The binder covered a surface of helices and adjoining loops on a rhodanese-like domain-containing protein from Butyricicoccus, where aromatic side chains lay among acidic and other polar groups.

Target sequence, possibly a single domain of the protein: MQIYRKTTQQMMADTRDKLILDLRKNREFRLGTIPGAVHIYWEDLQNQMQELPKDKPIYMMCYTGETSDEFAQWMQEHGWEAYSIEDGYRGFYRWQITQE

Starting antibody Fv: VH: EVQLVESGAEVKKPGASVKVSCKASGYTSPADYIHWVRQAPGQRLEWMGWISIGTRRTKYSQKFQDRVTITRDTSASTAYMELSSLRSEDTAIYYCARGTRKDDENTGGSYVGPPEYWGQGTLVTVSS VL: QSALTQPASVSGSPGQSITISCTGTSSDVGSHNYVSWFQQHPGKAPKLMLYDVSKRPSGVSSRFSGSKSGNTASLTISGLQAEDEADYYCSSTTSSNIQVFGGGTKLTVL

Backbone model:
Amino acid sequence: MQIYRKTTQQMMADTRDKLILDLRKNREFRLGTIPGAVHIYWEDLQNQMQELPKDKPIYMMCYTGETSDEFAQWMQEHGWEAYSIEDGYRGFYRWQITQE
Amino acid sequence: EVQLVESGAEVKKPGASVKVSCKASGYTSPADYIHWVRQAPGQRLEWMGWISIGTRRTKYSQKFQDRVTITRDTSASTAYMELSSLRSEDTAIYYCARGTRKDDENTGGSYVGPPEYWGQGTLVTVSS
Amino acid sequence: QSALTQPASVSGSPGQSITISCTGTSSDVGSHNYVSWFQQHPGKAPKLMLYDVSKRPSGVSSRFSGSKSGNTASLTISGLQAEDEADYYCSSTTSSNIQVFGGGTKLTVL
Repeated sequence: MQIYRKTTQQMMADTRDKLILDLRKNREFRLGTIPGAVHIYWEDLQNQMQELPKDKPIYMMCYTGETSDEFAQWMQEHGWEAYSIEDGYRGFYRWQITQE
Repeated sequence: EVQLVESGAEVKKPGASVKVSCKASGYTSPADYIHWVRQAPGQRLEWMGWISIGTRRTKYSQKFQDRVTITRDTSASTAYMELSSLRSEDTAIYYCARGTRKDDENTGGSYVGPPEYWGQGTLVTVSS
Repeated sequence: QSALTQPASVSGSPGQSITISCTGTSSDVGSHNYVSWFQQHPGKAPKLMLYDVSKRPSGVSSRFSGSKSGNTASLTISGLQAEDEADYYCSSTTSSNIQVFGGGTKLTVL
């Protein structure tokens, strides 16, 4: 459980080549996301996980972190280095405020 | 399509435990939940708890939390509900049912959705 | 007890409309649109008829509709048919993601 969760700060500190996924609906993605994030709505991710790389870290964000927790833990059990961003977009927004 | 098949009927004595299995066909989504709901003869539905397929986290009804354990196997094809310290009032049909996480269009968050696909039910009879 | 309140029984004639109420509190029915309705025929498992107050799963007739006002949700069945005779349960999901069921309503078609 805990090994698949990272804070926004921990994700930003990870300097490796990483993939950031925004799992929210397209409308939310267009209104603002984590810089560099790729959009894949979580319902589509269910069918597309097998296409994701297993050789680099994958950080997943949803609005509150609950949906990304489910995918991150499942993916770690199945051979991906996958993380859920703690508190989702709300956590990113809180971190972003501290940078200004 | 999803089908849920539960294990067969059980007859138990007071004080024993029962473990009911629920095997799903044709799905593996981490966003799914398996609910357990019971119904005593002629009575209403009672929600007992759920397990997240993705995280294995559980949530239990306050009524059952001291006696119920819900688990799943590694493949996530089978969930289990174990009820301990059985009493005669635990005589009921025990259903498993699959739900999924639902988006909340108003808040941007999500919630654990209702039981959508139900197993056939397992009769557990507790008699002395 | 956190059960939602439903009438014990309702009845209607073929072709009529009937409405079943489901009253909860501000912490369940009143706090979110997480209300579902289930139909249960004797000896069978429940079937989900509505979720999110008014959304129908695939395969559910448009004769089944739902609404909510305050702490009360309603299921309306129009064009009543003999096969609609069954028990009907509402449920709500709380902010803590627990399910709360109503006591059930027996619908008789006369």

Binder residues carry the prefix HC (heavy chain) or LC (light chain), and target residues carry none. Numbering is sequential along each chain and follows no antibody scheme. All structures and shifts in binding were computed, and none was checked by experiment.

## Trial 1

HC T107S and HC S110A altered two CDR-H3 residues, the first grazing Y63 and the second E66 and T67. The variant's predicted interaction lost strength against the incumbent, at this stage the starting design. HC S107 still grazed Y63, while HC A110 brushed only T67. Removing the hydroxyl of HC S110 may have been the cost, but the mutations were not separated.

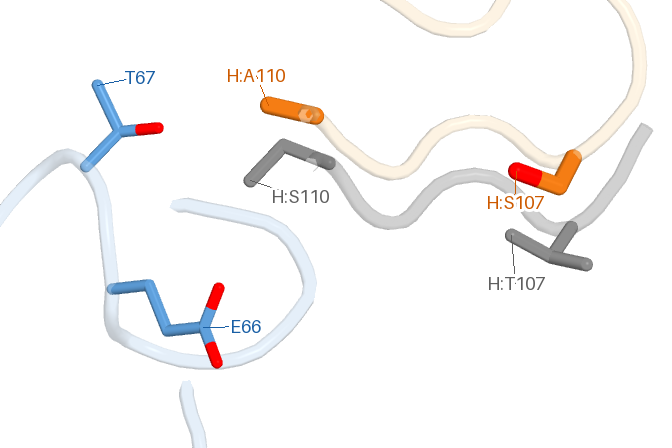
HC S110A and HC T107S are shown near E66 and T67, with old side chains in gray, new ones in orange and target residues in blue. The close-ups each come from a single predicted structure, whose polar contacts are dashed; some don't hold up in repeat predictions, and the text doesn't count them.

## Trial 2

HC G109D added a carboxylate to CDR-H3 where glycine had lightly contacted Y63 and T64. The mutation seemed to leave predicted affinity intact and was not retained. The aspartate only skimmed those residues and R90. Nearby, HC S110 gained a hydrogen bond to T67, without evident benefit.

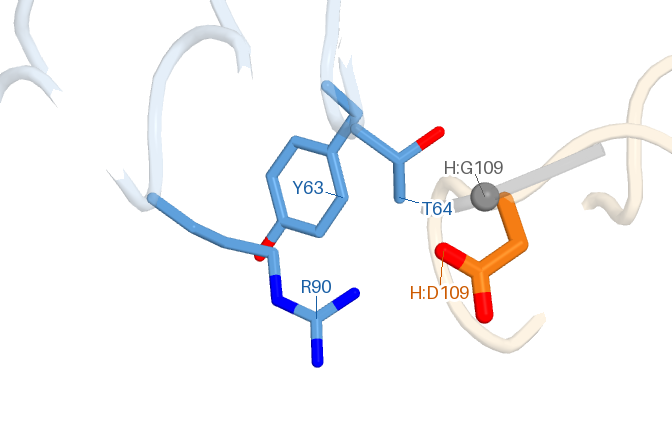
HC G109D is shown with Y63, T64 and R90.

## Trial 3

HC G54V and HC G108W replaced a CDR-H2 glycine bordering E70, Q73 and W74 and a CDR-H3 glycine bordering E28 and Y63. The variant lost much of its predicted affinity. No reliable bound arrangement emerged. Either larger side chain could have crowded the target or strained its loop.

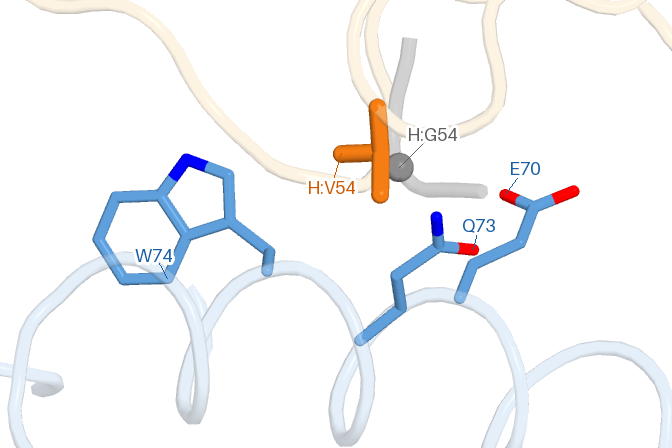
HC G54V is shown with E70, Q73 and W74.

## Trial 4

HC R101A truncated a CDR-H3 arginine that lay against E66, T67 and E70 and formed salt bridges with both glutamates. The modelled interaction was far weaker than the incumbent's. The binder could no longer be placed with confidence. As the only mutation, it suggested that this acidic patch depended on a long, positively charged partner.

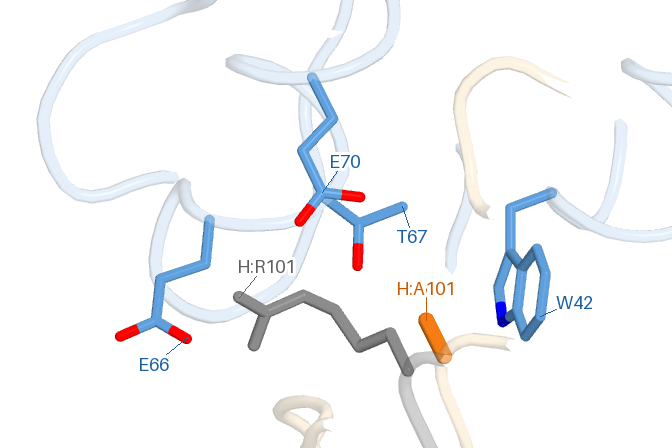
HC R101A is shown with W42, E66, T67 and E70.

## Trial 5

HC A31G, HC Y33R and HC G54D were combined. In CDR-H1, the alanine had rested on W42 and the tyrosine had hydrogen-bonded to E70, while the CDR-H2 glycine had skirted E70, Q73 and W74. The mutations appeared to diminish predicted affinity sharply. The resulting geometry was uncertain. Lost packing on W42, loss of the tyrosine and an acid placed near E70 were all plausible causes.

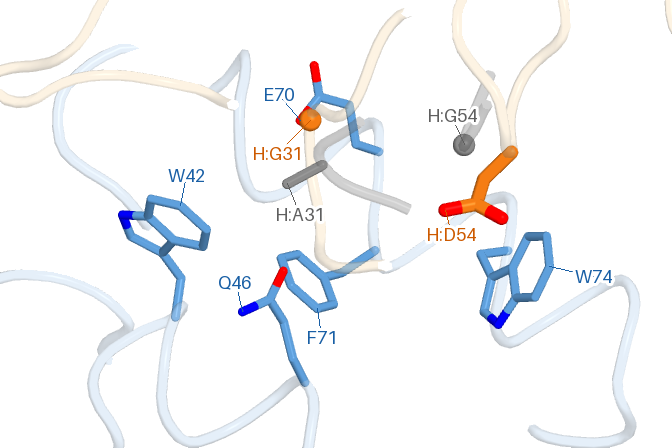
HC G54D and HC A31G are overlaid on the incumbent's pose, with W42, Q46, E70, F71 and W74.

## Trial 6

HC S29T, HC T100D and HC R101Y changed a serine hydrogen-bonded to Q46, a threonine grazing W42 and the arginine paired with E66 and E70. The variant suffered a large loss of predicted affinity. Its contacts could not be assigned reliably. In light of trial 4, removing the arginine may have sufficed, and a new acid near this acidic patch could have compounded the loss.

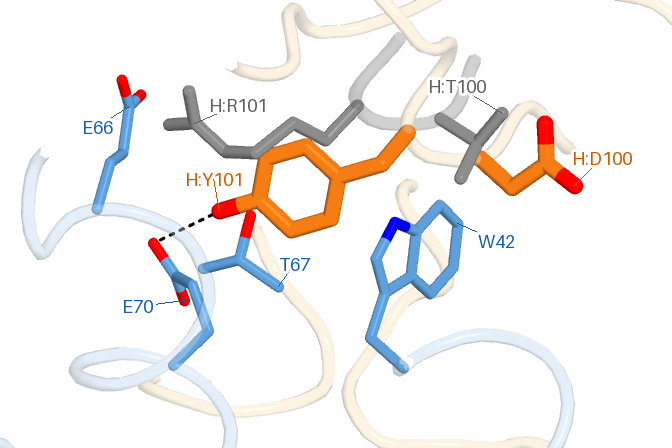
HC R101Y and HC T100D are shown with W42, E66, T67 and E70.

## Trial 7

HC R57V removed a CDR-H2 positive charge close to R5, and HC S110A removed a hydroxyl at the margin of E66 and T67. The computed interaction lost strength against the incumbent. HC V57 made no persistent contact, and HC A110 kept the serine's marginal ones. The contacts did not explain the decline, although HC S110A was shared with trial 1.

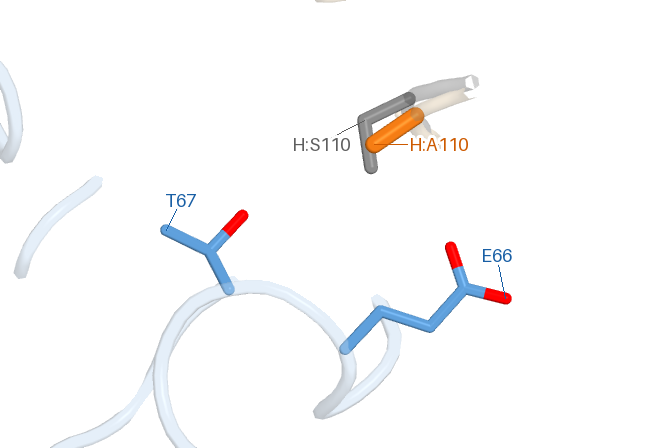
HC S110A is shown with E66 and T67.

## Trial 8

HC S29D, HC I34M and HC E105D altered the serine bonded to Q46, an isoleucine without stable target contact and a glutamate brushing K25. Together they seemed to diminish predicted affinity. HC D29 stayed against Q46 without the hydrogen bond, HC M34 remained unengaged, and HC D105 formed a salt bridge with K25. Losing the serine's hydrogen-bond donor may have outweighed that gain.

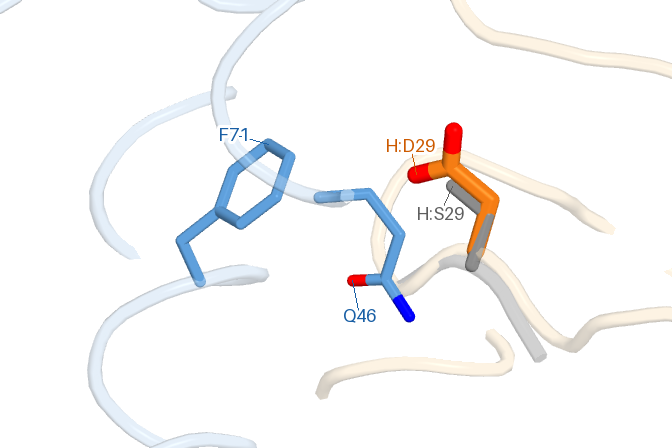
HC S29D is shown with Q46 and F71.

## Trial 9

HC P30H and HC S110R replaced a CDR-H1 proline nestled among M49, E70, F71 and W74 and the serine beside E66 and T67. The variant's predicted affinity fell steeply. No dependable complex was obtained. A polar histidine probably suited the largely hydrophobic site poorly, though the bulky arginine could also have contributed.

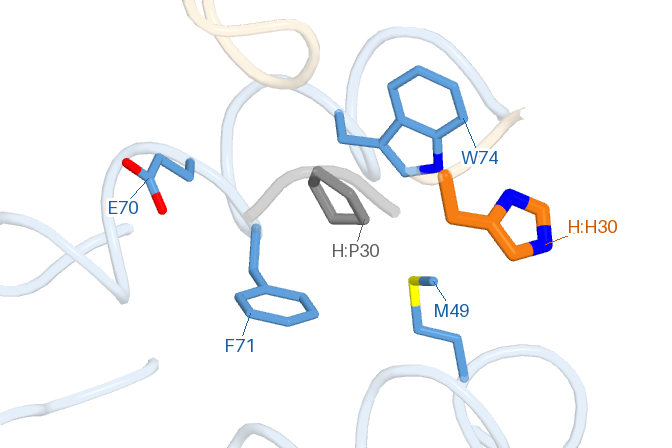
HC P30H is overlaid on the incumbent's pose, with M49, E70, F71 and W74.

## Trial 10

HC P30K alone replaced the proline seated against M49, E70, F71 and W74. The predicted interaction was much weaker than the incumbent's. The binding mode was left unresolved. Lysine would bring charge into a mostly nonpolar site and release the backbone restraint imposed by proline, either of which could explain the loss.

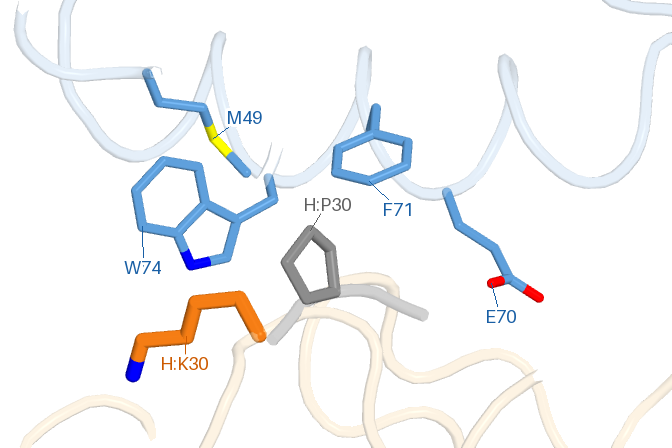
HC P30K is shown with M49, E70, F71 and W74.

## Trial 11

HC T55S removed a methyl group from a CDR-H2 threonine that leaned on D69 and E70 and hydrogen-bonded to Q73 through its backbone. The mutation seemed to enhance predicted affinity, and the variant became the incumbent. HC S55 bonded to E70 through both backbone and side chain and rested against Q73, while HC S52 also gained a hydrogen bond to E70. The smaller residue probably let the loop gather its donors around the carboxylate, offsetting packing on E70 lost elsewhere.

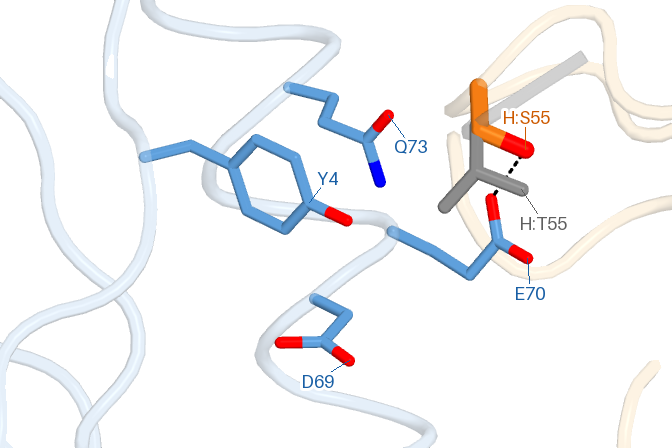
HC T55S is shown with Y4, D69, E70 and Q73.

## Trial 12

HC E105D, HC G108R and HC G109D all fell in CDR-H3. In the incumbent, the glutamate formed a salt bridge with K25, both glycines grazed Y63, and HC G109 also grazed T64. The variant gained predicted affinity, and all three mutations were carried forward.

HC D105 preserved the salt bridge, HC R108 lay against Y63 and hydrogen-bonded to it, and HC D109 bonded to T67 and to the backbone and side chain of T64. Fuller engagement of this target loop was the likely benefit. Because HC G109D alone had been neutral in trial 2, any contribution from it apparently depended on context.

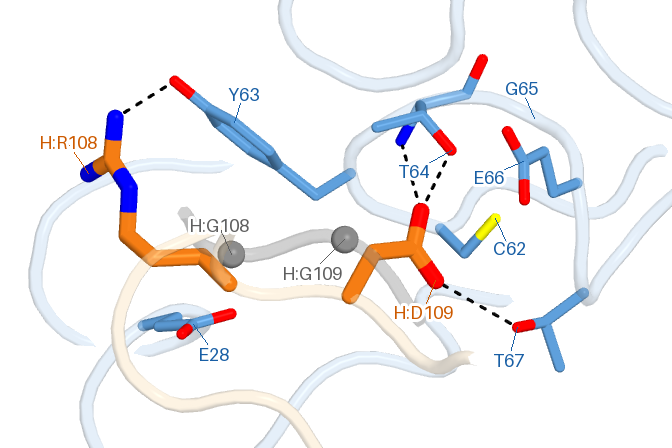
HC G109D and HC G108R are shown with E28 and the segment from C62 to T67.

## Trial 13

HC G54A added a methyl group where glycine had just reached E70, Q73 and W74. The modelled interaction kept roughly the strength of the incumbent, which stayed in place. The alanine settled against E70 and W74, but HC Y27 and HC S29 gave up contacts with Q46. A small side chain thus seemed tolerable, with local gains perhaps cancelled in CDR-H1.

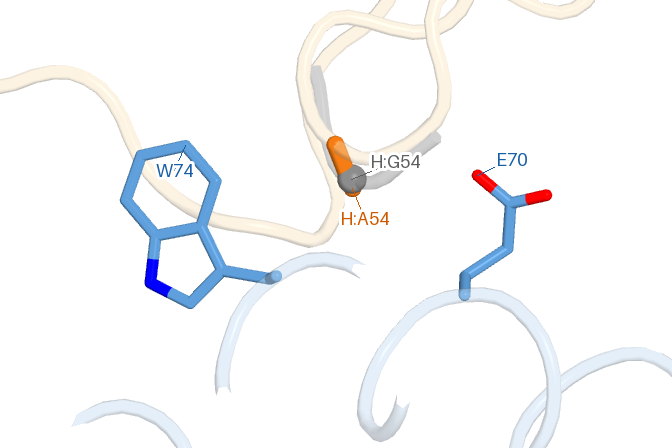
HC G54A is shown with E70 and W74.

## Trial 14

HC A31I enlarged an alanine resting on W42 and F71, and LC H32S changed a CDR-L1 histidine with no persistent target contact. The pair appeared to enhance predicted affinity, and both entered the incumbent. HC I31 spanned W42, Q46 and F71, whereas LC S32 remained unengaged. Elsewhere, HC R108 gained a salt bridge with E28 and HC D103 lost its hydrogen bond to W42. Better coverage of the aromatic patch by isoleucine was a plausible explanation, although neither mutation was tested alone.

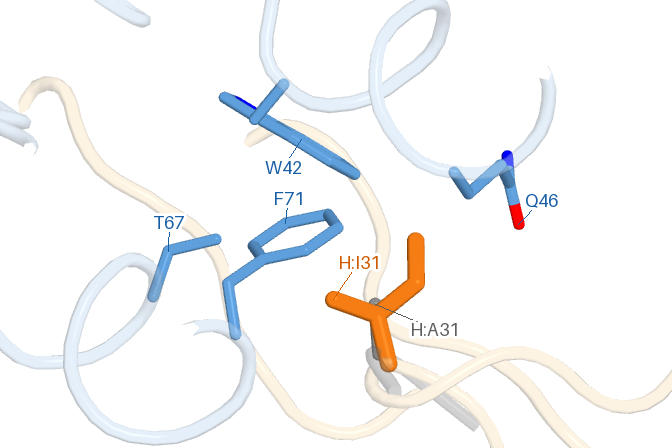
HC A31I is shown with W42, Q46, T67 and F71.

## Trial 15

LC N97M replaced a CDR-L3 asparagine in glancing contact with E66. The variant kept about the same predicted affinity and was not adopted. Methionine found no stable partner, suggesting that the original contact had contributed little.

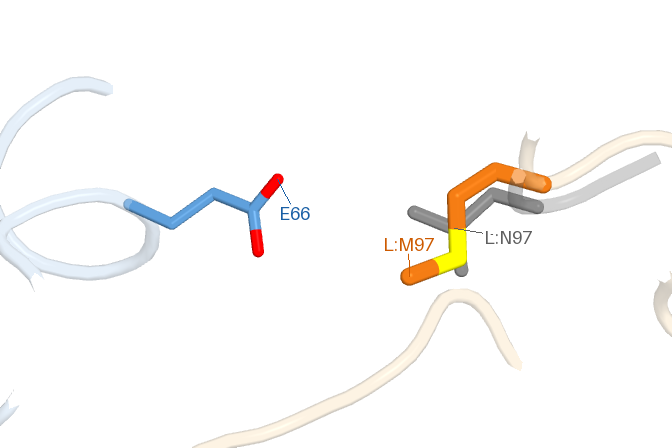
LC N97M is shown with E66.

## Trial 16

HC S29G and HC G54D changed the serine bonded to Q46 and the glycine adjoining E70, Q73 and W74. The computed interaction lost a great deal of strength against the incumbent. HC G29 left Q46 and merely brushed W74. HC D54 packed against and hydrogen-bonded to W74, but HC I53 lost its hold on that ring and HC S55 its backbone bond to E70. Both the release of Q46 and a disturbance of CDR-H2 by the acid may have mattered.

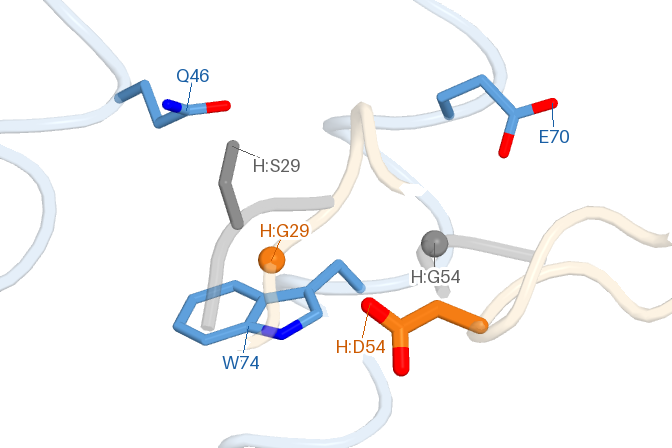
HC G54D and HC S29G are shown with Q46, E70 and W74.

## Trial 17

HC P30F, HC R56K and HC R108M replaced the proline against M49, F71 and W74, an arginine paired with E77, and the arginine that engaged E28 and Y63 near the like-charged R24. The combination seemed to diminish predicted affinity greatly. HC F30 kept the proline's partners and added Q46, HC K56 made no lasting contact, and HC M108 touched E28 and Y63 without polar bonds. The loss of both salt bridges was a likely cause, but the effect of phenylalanine could not be separated from it.

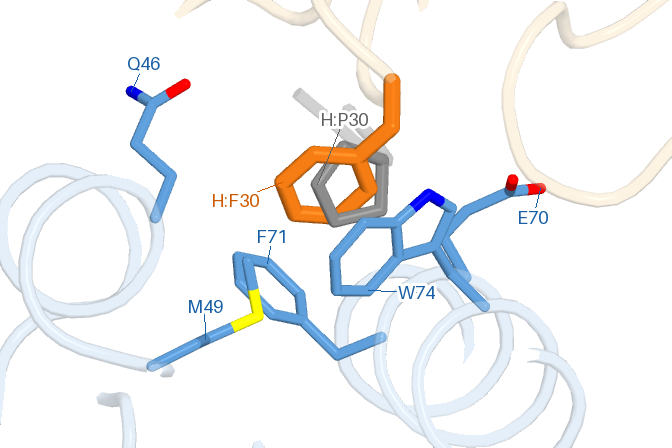
HC P30F is shown with Q46, M49, E70, F71 and W74.

## Trial 18

HC I31S put a small polar residue in place of the isoleucine covering W42, Q46 and F71. The variant lost much of its predicted affinity. Serine still met W42 and hydrogen-bonded to Q46 but no longer packed against F71, and HC S52 and HC S55 lost their bonds to E70. Nonpolar bulk here apparently both covered the aromatic patch and helped to position CDR-H2.

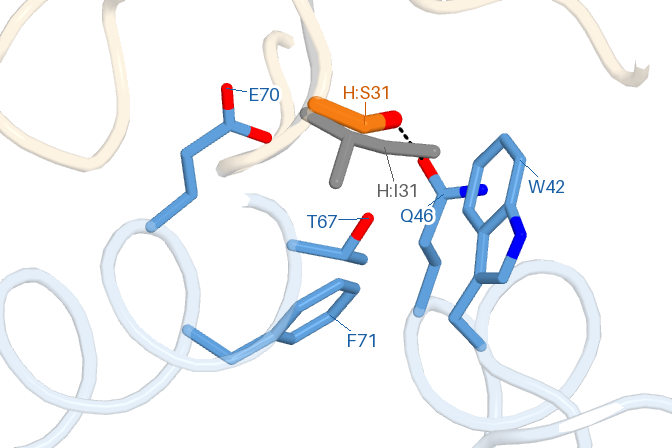
HC I31S is shown with W42, Q46, T67, E70 and F71.

## Final design and target preferences

The best design was the trial 14 variant, carrying HC A31I, HC T55S, HC E105D, HC G108R, HC G109D and LC H32S. It was predicted to bind far better than the starting design, and its interface was modelled with confidence.

Final sequence: VH: EVQLVESGAEVKKPGASVKVSCKASGYTSPIDYIHWVRQAPGQRLEWMGWISIGSRRTKYSQKFQDRVTITRDTSASTAYMELSSLRSEDTAIYYCARGTRKDDDNTRDSYVGPPEYWGQGTLVTVSS VL: QSALTQPASVSGSPGQSITISCTGTSSDVGSSNYVSWFQQHPGKAPKLMLYDVSKRPSGVSSRFSGSKSGNTASLTISGLQAEDEADYYCSSTTSSNIQVFGGGTKLTVL

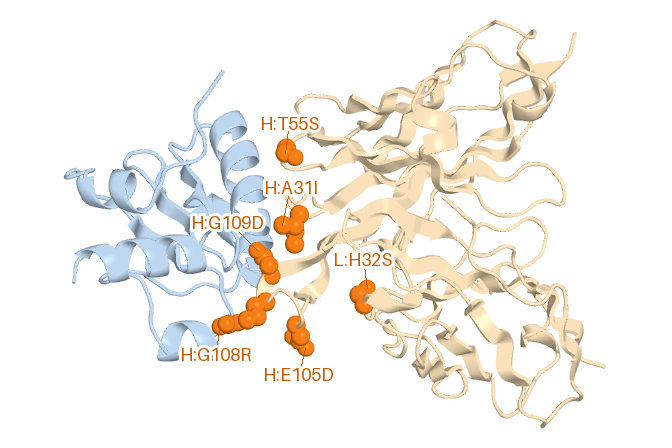
The final complex is shown with the target in pale blue, the binder in pale orange and side chains that differ from the start as orange spheres.

The predictions favored a heavy-chain interface with a nonpolar center. HC P30, HC I31 and HC I53 covered the patch formed by W42, M49, F71 and W74. Around it, hydroxyl-bearing residues supplied hydrogen bonds, HC S29 to Q46 and HC Y33, HC S52 and HC S55 to E70, with serine preferred to threonine at HC position 55.

The favored design also matched charges, setting HC R101 against E66, HC R56 and framework HC R72 against E77, and HC D103 and HC D105 against K25. HC R108 engaged E28 and Y63, while HC D109 and HC S110 offered short polar side chains to the T64 and T67 region. Several of these roles were inferred only from contacts or combined mutations.

The clearest changes to avoid, according to the predictions, were truncation of HC R101, lysine at HC position 30 and serine at HC position 31. Evidence from combinations also favored retaining HC S29 and HC S110 and keeping HC position 54 as small as glycine or alanine.